The target was a bacterial DNA-binding protein of the MmcQ/YjbR family, possibly a single domain of it. The site combined residues from several strands with two loop segments, and the binder was a 118-residue nanobody.

Target sequence: MDQEDVRRHCLRKRGKITEEFPFDEEVLVYKVHGKIFLLTNVDELPLSMNLKCDPERAVELRERYAAVRPGYHMHKKHWNTVTADGTVPDDVLYGLIDHSYDEVVKGLPAAVRKGLESGRTPQSRNSHETPKRTLRS

Starting binder: QVQLVEYGGGSVQAGGYLRLSCVASGSIFGINMMGWYRQAPGKERELVASIYIDGSTYYADSVKGRFTISRDNAKNTVYLQMNSLKPEDTAVYYCAALPFGKDADIYWGQGTQVTVSS

Modelled complex:
């Protein structure tokens, strides 16, 4: 899994999806309806992601996978740092991205959340910001 | 919930200096990233400088060597020292912060005006 794989997976998510560099040219964030569900440093190797997680599941994942650690510079109860170092299968990594998206969606206003869960709102690519830098593999 | 308040804006002649501060208050477990944006009339808002909790910094090319960002983690405050000011630095300056929290929300201040006259 590389940065382009992450970008493609995030941009396919339902709702108002944006990508932006809010504080530098290196830390890319993906948002759903303005709420961050994935942060990554596009220059960091191996690829690493900050992902929101249910607190009990976060503990279980950290015990199971060395590549899953308490969120780096994030709330450690609710966020994991997940490294794509080859020790976690890609389908598990995609599932962790999906879980982060779902956890963030739970915190959205009820009307917005219900629209996303019904599957009737198409993803709009015209609403996201283009990153200032080309992603690197 | 976090509130950001900017201080230190004002009017100055070209070549002068100003020091901005932004104080974060509210339910805070800590702040990962803080930064300054600016928006001139008729222009898009742009990132000026940012600082992470570990002390690493970023500067836009237009301000490198003239502006210095710093933070006081004990006070949840970020500073922007602006030296060698130019008329093109005239803008409303906004503080932004990403605190540690259950949600990863970016918070914004109301803005402070900086005016640099030639």
């Amino acid at each position: 899994m590389d940065q382009e794989d992450v970008r493609r997976h995030c941009l396919r998510k339902r709702g108002k999806i944006t990508e932006e560099f809010p504080f530098d040219e290196e830390v890319l964030v993906y948002k759903v309806h303005g709420k961050i569900f994935l942060l990554t440093n596009v220059d960091e190797l191996p690829l690493s992601m900050n992902l929101k997680c249910d607190p009990e599941r976060a503990v279980e994942l950290r015990e199971r996978y060395a590549a899953v650690r308490p969120g780096y510079h994030m709330h450690k109860k609710h966020w994991n740092t997940v490294t794509a170092d080859g020790t976690v299968p890609d389908d598990v990594l995609y599932g962790l991205i999906d879980h982060s998206y779902d956890e963030v969606v739970k915190g959205l206003p009820a009307a917005v959340r219900k629209g996303l869960e019904s599957g009737r709102t198409p993803q709009s690519r015209n609403s996201h910001e283009t990153p200032k830098r080309t992603l690197r593999s | 919930q976090v509130q950001l308040v900017e201080y230190g804006g004002g009017s100055v002649q070209a070549g002068g200096y100003l020091r901005l501060s932004c104080v974060a208050s509210g339910s805070i477990f800590g702040i990962n990233m803080m930064g300054w944006y600016r928006q001139a009339p008729g222009k898009e808002r742009e990132l000026v400088a940012s600082i992470y909790i570990d002390g690493s910094t970023y500067y836009a090319d237009s301000v490198k060597g003239r502006f210095t960002i710093s933070r006081d983690n004990a006070k949840n405050t970020v500073y922007l020292q602006m030296n060698s000011l130019k008329p093109e630095d005239t803008a409303v300056y906004y503080c932004a912060a990403l605190p540690f929290g259950k949600d990863a929300d970016i918070y914004w201040g109301q803005g402070t005006q900086v005016t640099v006259s030639s």

No experimental measurements were used; all structures and binding effects were computational predictions. Numbering is sequential along each chain and follows no antibody scheme.

In the starting model, the binder's M33, L47, S50, A96, L98 and I106 surrounded target F23 in the first loop. Binder N32, I53 and F100 met target H73 in the second, while the rest of the CDR3 contacts included target K35, I36, K52 and W79. This design was the initial running best.

## Trial 1

Making I53M/L98Y/I106T sharply lowered predicted binding. Binder I53 had rested on target H73, L98 on target F23, and I106 on target P22, F23 and I36. The variant could not be placed reliably. A bulkier residue at 98 and a smaller, polar one at 106 may have disturbed the nonpolar enclosure of F23, but the edits were not separable.

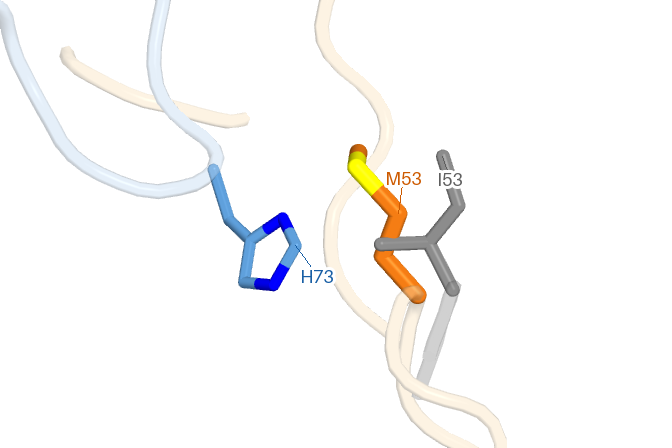
I53M near target H73, overlaid on the earlier pose, with the old side chain gray, the new one orange and target residues blue. These views use one predicted model apiece and draw its polar contacts as dashes; some don't hold up in repeat predictions, and the text doesn't count them.

## Trial 2

Predicted binding after A97F/D103E was far worse than that of the running best. Binder A97 had only grazed target F23, and D103 had formed a salt bridge with target K52. No dependable pose emerged. Glutamate kept the charge, so its extra length or the added ring at 97 may have been responsible.

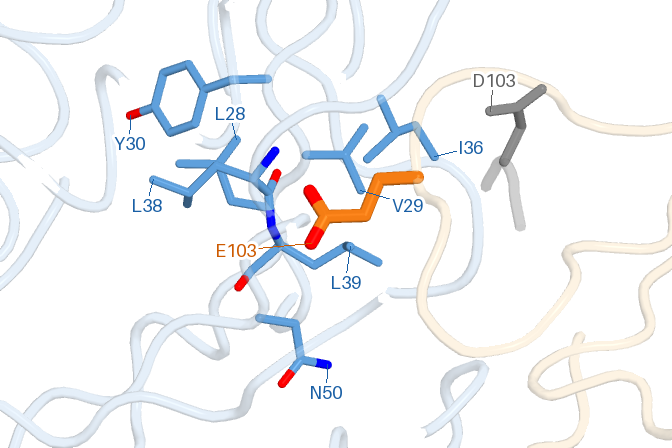
D103E overlaid on the earlier pose, with target residues including I36, L39 and N50.

## Trial 3

With I53L/Y58N in place, the binder was expected to bind much less well. Binder I53 had contacted target H73, and the Y58 ring had lain against target D24 and E25. The new complex was too uncertain to interpret. Asparagine offers much less surface than tyrosine, although the reshaped side chain at 53 could also have contributed.

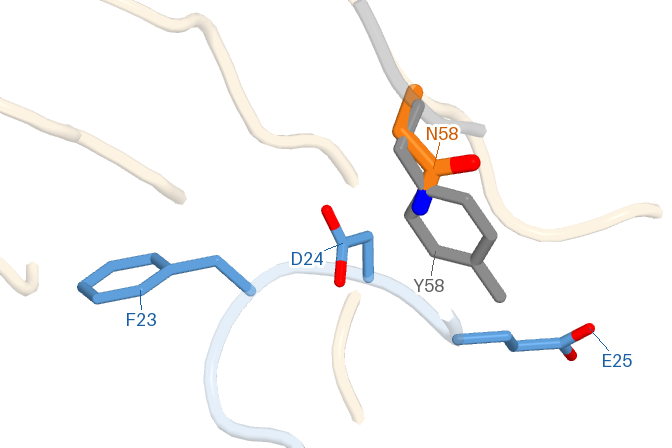
Y58N beside target F23, D24 and E25.

## Trial 4

After L98I, the binder was predicted to bind far more loosely. Binder L98 had packed against target F23, and this edit alone left the model without a reliable pose. Isoleucine is as large and nonpolar as leucine but branches nearer the backbone, which suggested that shape mattered here.

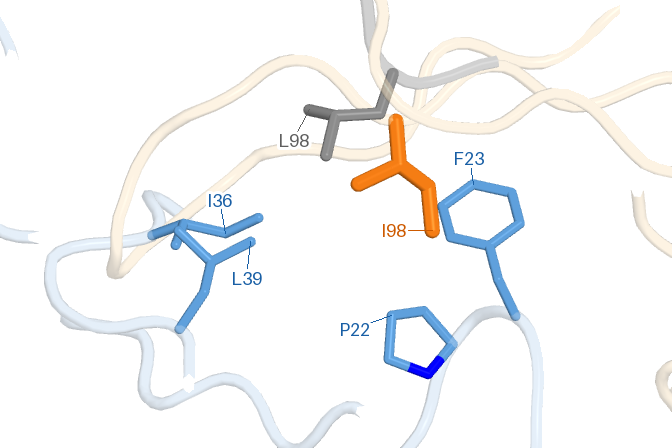
L98I overlaid on the earlier pose, with target P22, F23, I36 and L39.

## Trial 5

With N32D/Y58R/L98H in place, modelled binding was much weaker than for the running best. Binder N32 had hydrogen-bonded to the backbone of target H73, Y58 had covered target D24 and E25, and L98 had met target F23. No pose was well supported. Arginine might have complemented the acidic pair, but any benefit was hidden in a variant that also added charge at 32 and polarity at 98.

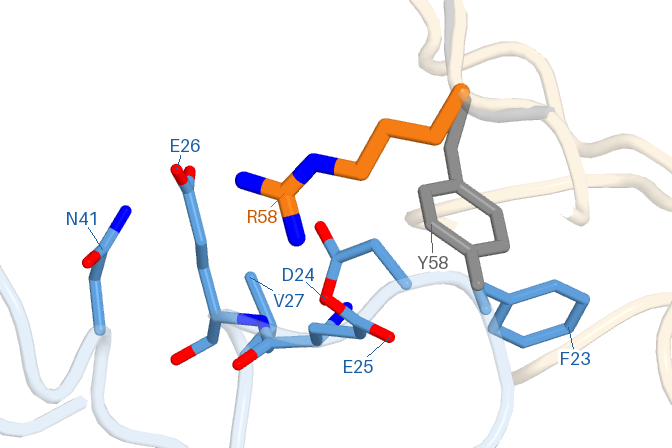
Y58R overlaid on the earlier pose, with target residues including D24, E25 and E26.

## Trial 6

Making N32L left predicted binding about level. Binder L32 gave up the hydrogen bond to the target H73 backbone and packed against target F23, H73 and M74 in a different pose. Nonpolar contact may have offset the lost bond, though the shift complicated the comparison. The starting design remained the running best.

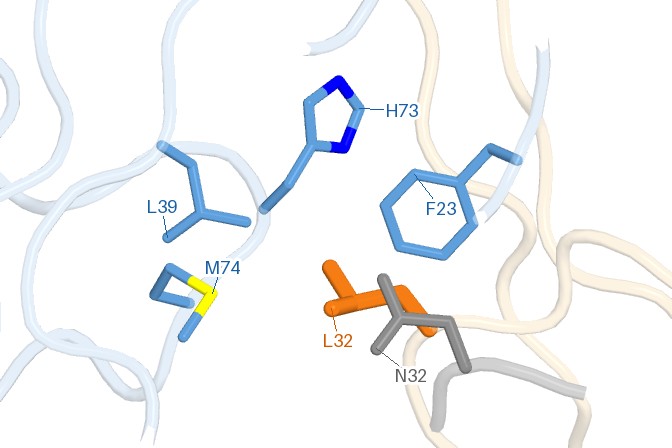
N32L with target F23, L39, H73 and M74, the old binder overlaid on the new pose.

## Trial 7

Computed binding after G30S/I31V/N32M was far poorer than that of the running best. Binder G30 and I31 had made no lasting target contact, whereas N32 had bonded to target H73. The variant's placement was uncertain. Because leucine had been tolerated at 32, losing that bond seemed an insufficient explanation; a change in CDR1 shape was possible.

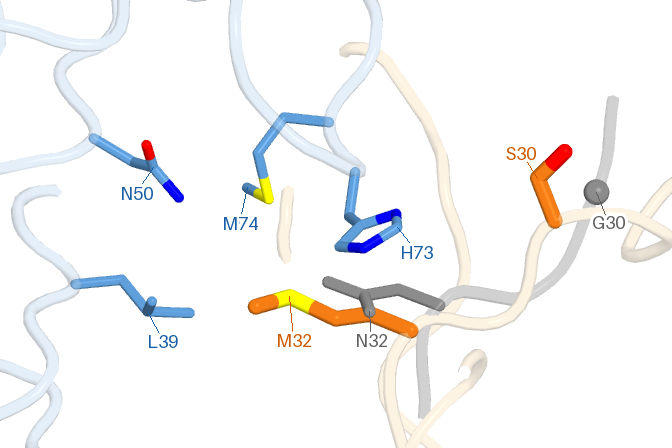
N32M and G30S with target L39, N50, H73 and M74.

## Trial 8

With Y58N/D105F in place, the binder was expected to bind much worse. The edits removed the binder's ring beside target D24 and E25 and the acid that had paired with target K35. No credible pose resulted, and either loss could have accounted for it.

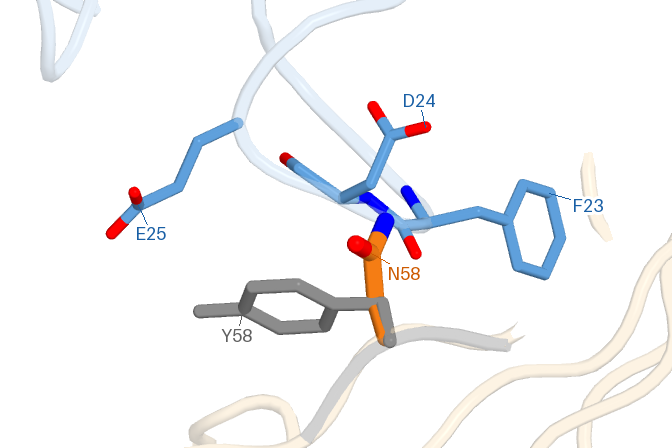
Y58N overlaid on the earlier pose, with target F23, D24 and E25.

## Trial 9

After F29V/L98I/A104Y, the binder was predicted to hold the target far more loosely. Binder F29 had brushed target H75, L98 had contacted target F23, and A104 had fitted against target I36 and W79. The complex was not modelled with confidence. L98I had done the same alone, so little could be inferred about the other edits.

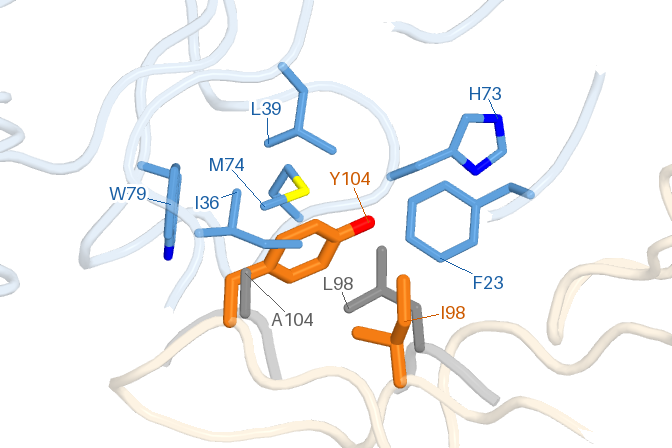
A104Y and L98I with target residues including F23, I36 and W79.

## Trial 10

With S50W in place, computed binding was much weaker than for the running best. Binder S50 had both touched target F23 and hydrogen-bonded to its backbone. Tryptophan yielded no reliable pose, probably because it removed the hydroxyl and put a large ring system into a confined space.

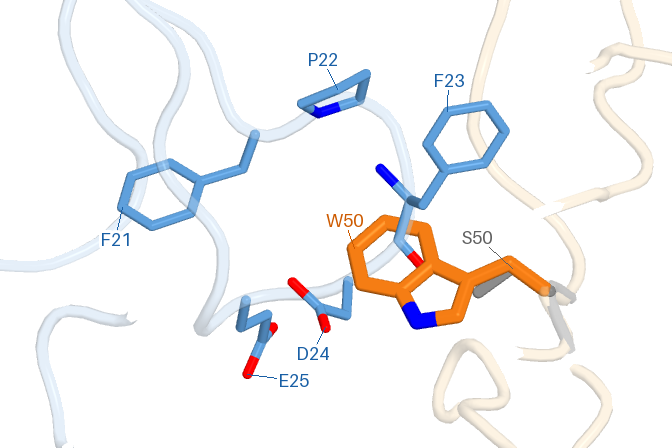
S50W overlaid on the earlier pose, with target F21 through E25.

## Trial 11

Making D54S greatly raised predicted binding. Binder D54 had only skimmed target Y72 and H73, and serine made no persistent contact. Elsewhere, binder N32 gained a hydrogen bond to target H73 and L98 reached target I36. Removing a carboxylate that had no salt-bridge partner may have let the interface settle. This variant became the running best.

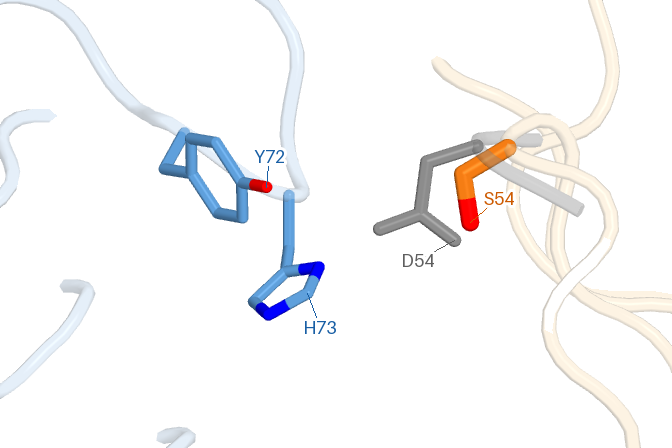
D54S beside target Y72 and H73.

## Trial 12

Predicted binding after Y58H/A96I/K102N was worse than that of the running best. Binder H58 still met target D24 and E25, and I96 still met target F23. Binder N102 kept the contacts with target H78 and W79 and added a hydrogen bond to H78, while L98 lost target I36. These modest changes did not clearly explain the decline.

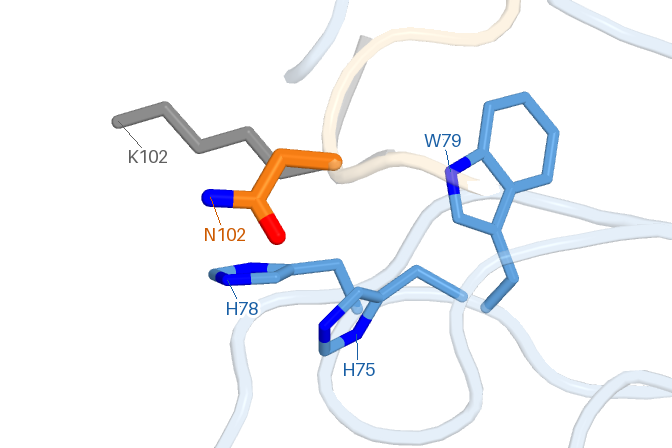
K102N with target H75, H78 and W79.

## Trial 13

With S54L/P99R/K102R in place, the binder was expected to bind better. Binder L54 now packed against target Y72, as did I53, and F29 gained target H73 and M74. Binder R99, like the proline, had no stable contact. Binder R102 stayed on target H78, but its backbone bond moved from target W79 to K52, bringing like charges close.

The contacts gained in trial 11 disappeared, as did that between binder F100 and target H73. Broader nonpolar coverage of the second loop may have outweighed these costs, although no edit was isolated. All three were carried forward.

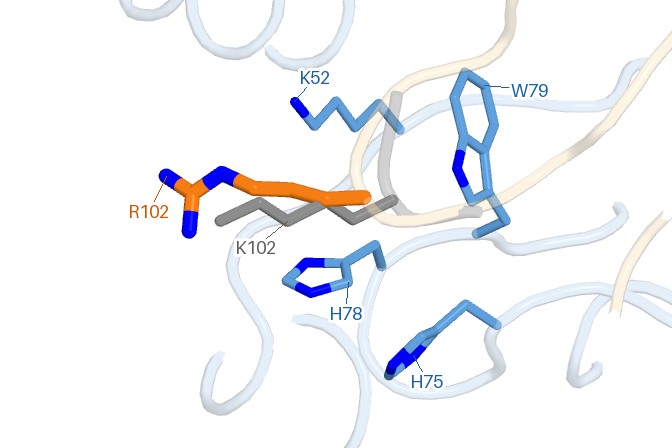
K102R with target K52, H75, H78 and W79.

## Trial 14

After Y58H/A104I, the binder was predicted to bind far more loosely. Binder H58 slipped off target D24 and E25, while I104 added target L39 to its I36 and W79 contacts. Binder Y37 gained contact with target F23, and L98 with target L39. However, binder N32 and S50 lost their bonds to the target backbone, and F29 left target M74. The added bulk or the smaller ring may have displaced the binder.

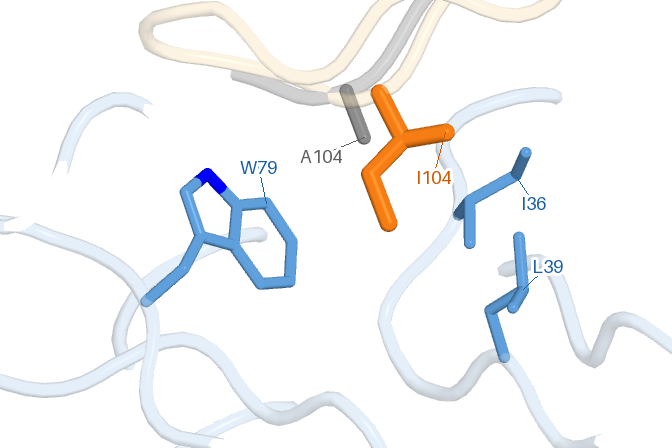
A104I with target I36, L39 and W79.

## Trial 15

With F100Y/A104N in place, modelled binding was far weaker than for the running best. Binder F100 had by then been resting on target L39, M74 and W79, with a backbone bond to target H75, and A104 on target I36 and W79. No trustworthy pose remained. Both edits brought polar groups to a largely nonpolar patch, a possible reason for the drop.

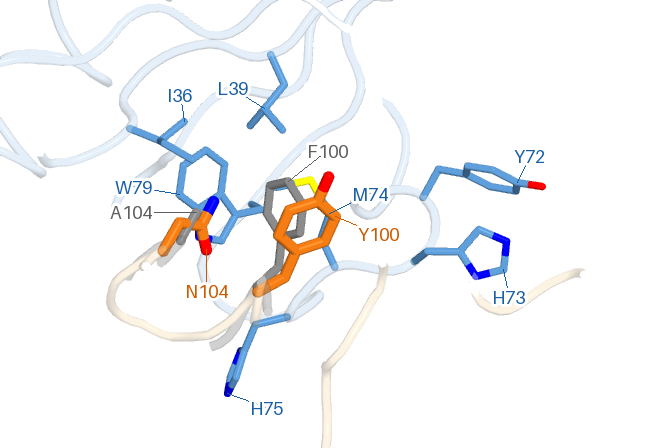
F100Y and A104N with target residues including I36, L39, M74 and W79.

## Trial 16

Making M33F/Y58F increased predicted binding. Binder F33 contacted target F23 and V27, as methionine had, and F58 remained against target D24 and E25. The unchanged partners did not explain the gain. A rigid ring at 33 may have fitted better, and the hydroxyl at 58 appeared dispensable. Both edits entered the running best.

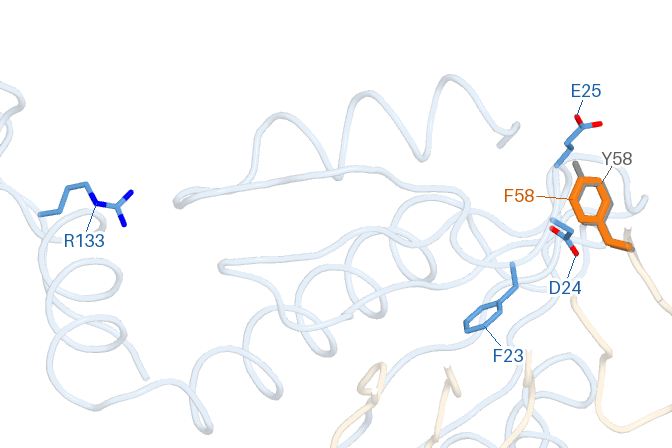
Y58F with target F23, D24, E25 and R133.

## Trial 17

Computed binding after S50F/A97V/F100Y was far worse than that of the running best. Binder F50 touched target F23 and E26 but lacked the serine's hydrogen bond, and V97 made no consistent contact. Binder Y100 exchanged target L39 for packing and a hydrogen bond with target N50. Binder F58 lost target E25, A96 lost target F23, and R99 lost a bond to target H75. Crowding at binder position 50 would fit trial 10, though the other edits could have contributed.

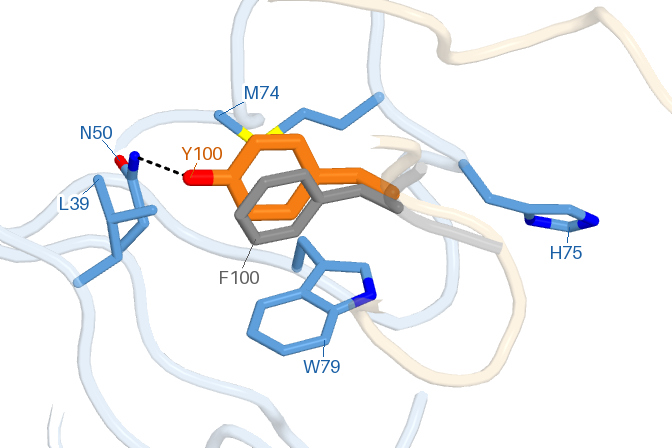
F100Y with target L39, N50, M74, H75 and W79.

## Trial 18

With F58L in place, the binder was expected to bind much less well. Binder L58 kept target D24 but lost E25. Binder L47 gained contact with target D24, while S50 lost its bond to the target F23 backbone. This single edit suggested that a broad, flat ring supported the first loop in a way that leucine could not.

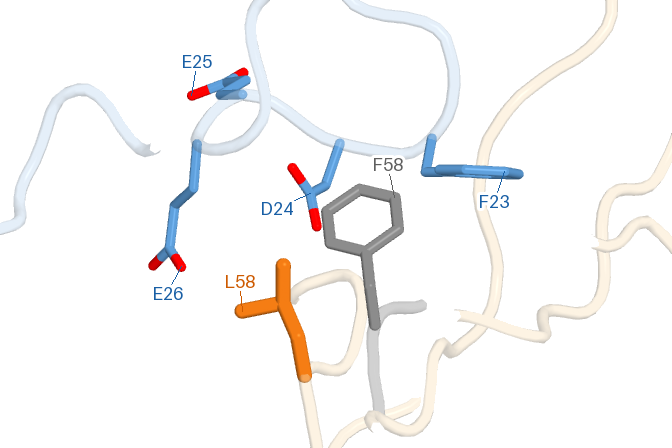
F58L with target F23, D24, E25 and E26.

## The overall best design

The best design came from trial 16 and differed from the start by M33F/D54L/Y58F/P99R/K102R. Its interface was modelled with confidence, and its predicted binding was far better than that of the starting binder.

Final binder: QVQLVEYGGGSVQAGGYLRLSCVASGSIFGINFMGWYRQAPGKERELVASIYILGSTFYADSVKGRFTISRDNAKNTVYLQMNSLKPEDTAVYYCAALRFGRDADIYWGQGTQVTVSS

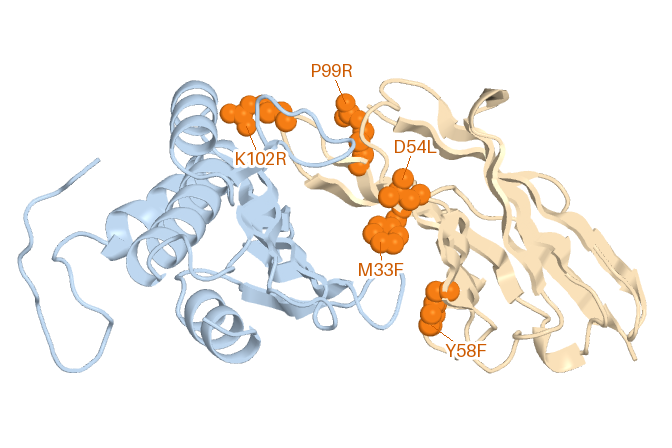
The final complex, with the target pale blue, the binder pale orange and side chains that differ from the start as orange spheres.

## What the predictions favored

At the target's first loop, the predictions favored a close enclosure of F23 by binder F33, L47, A96, L98 and I106, with binder Y37 and S50 hydrogen-bonding to the target backbone. Leucine was preferred to isoleucine at 98, and small serine to large rings at 50. Beside target D24 and E25, binder position 58 did best with phenylalanine or tyrosine. Leucine fared poorly there, as did every combination containing histidine, asparagine or arginine.

At the second loop, they favored nonpolar coverage of target Y72, H73 and M74 by binder F29, I53 and L54, with N32 bonding to the H73 backbone, although leucine was tolerated at 32. An uncharged residue at binder position 54 was preferred to aspartate.

In CDR3, the best model kept binder F100 on target L39, M74 and W79, a small A104 against target I36 and W79, and acidic D103 and D105 at target K35, with D103 also reaching K52. It included binder R99 and R102 near target H75 and H78, but support for all these residues came only from combined edits. Overall, the predictions argued against crowding target F23, giving up the six-membered ring at binder position 58 and, more tentatively, adding bulk or polarity against target W79.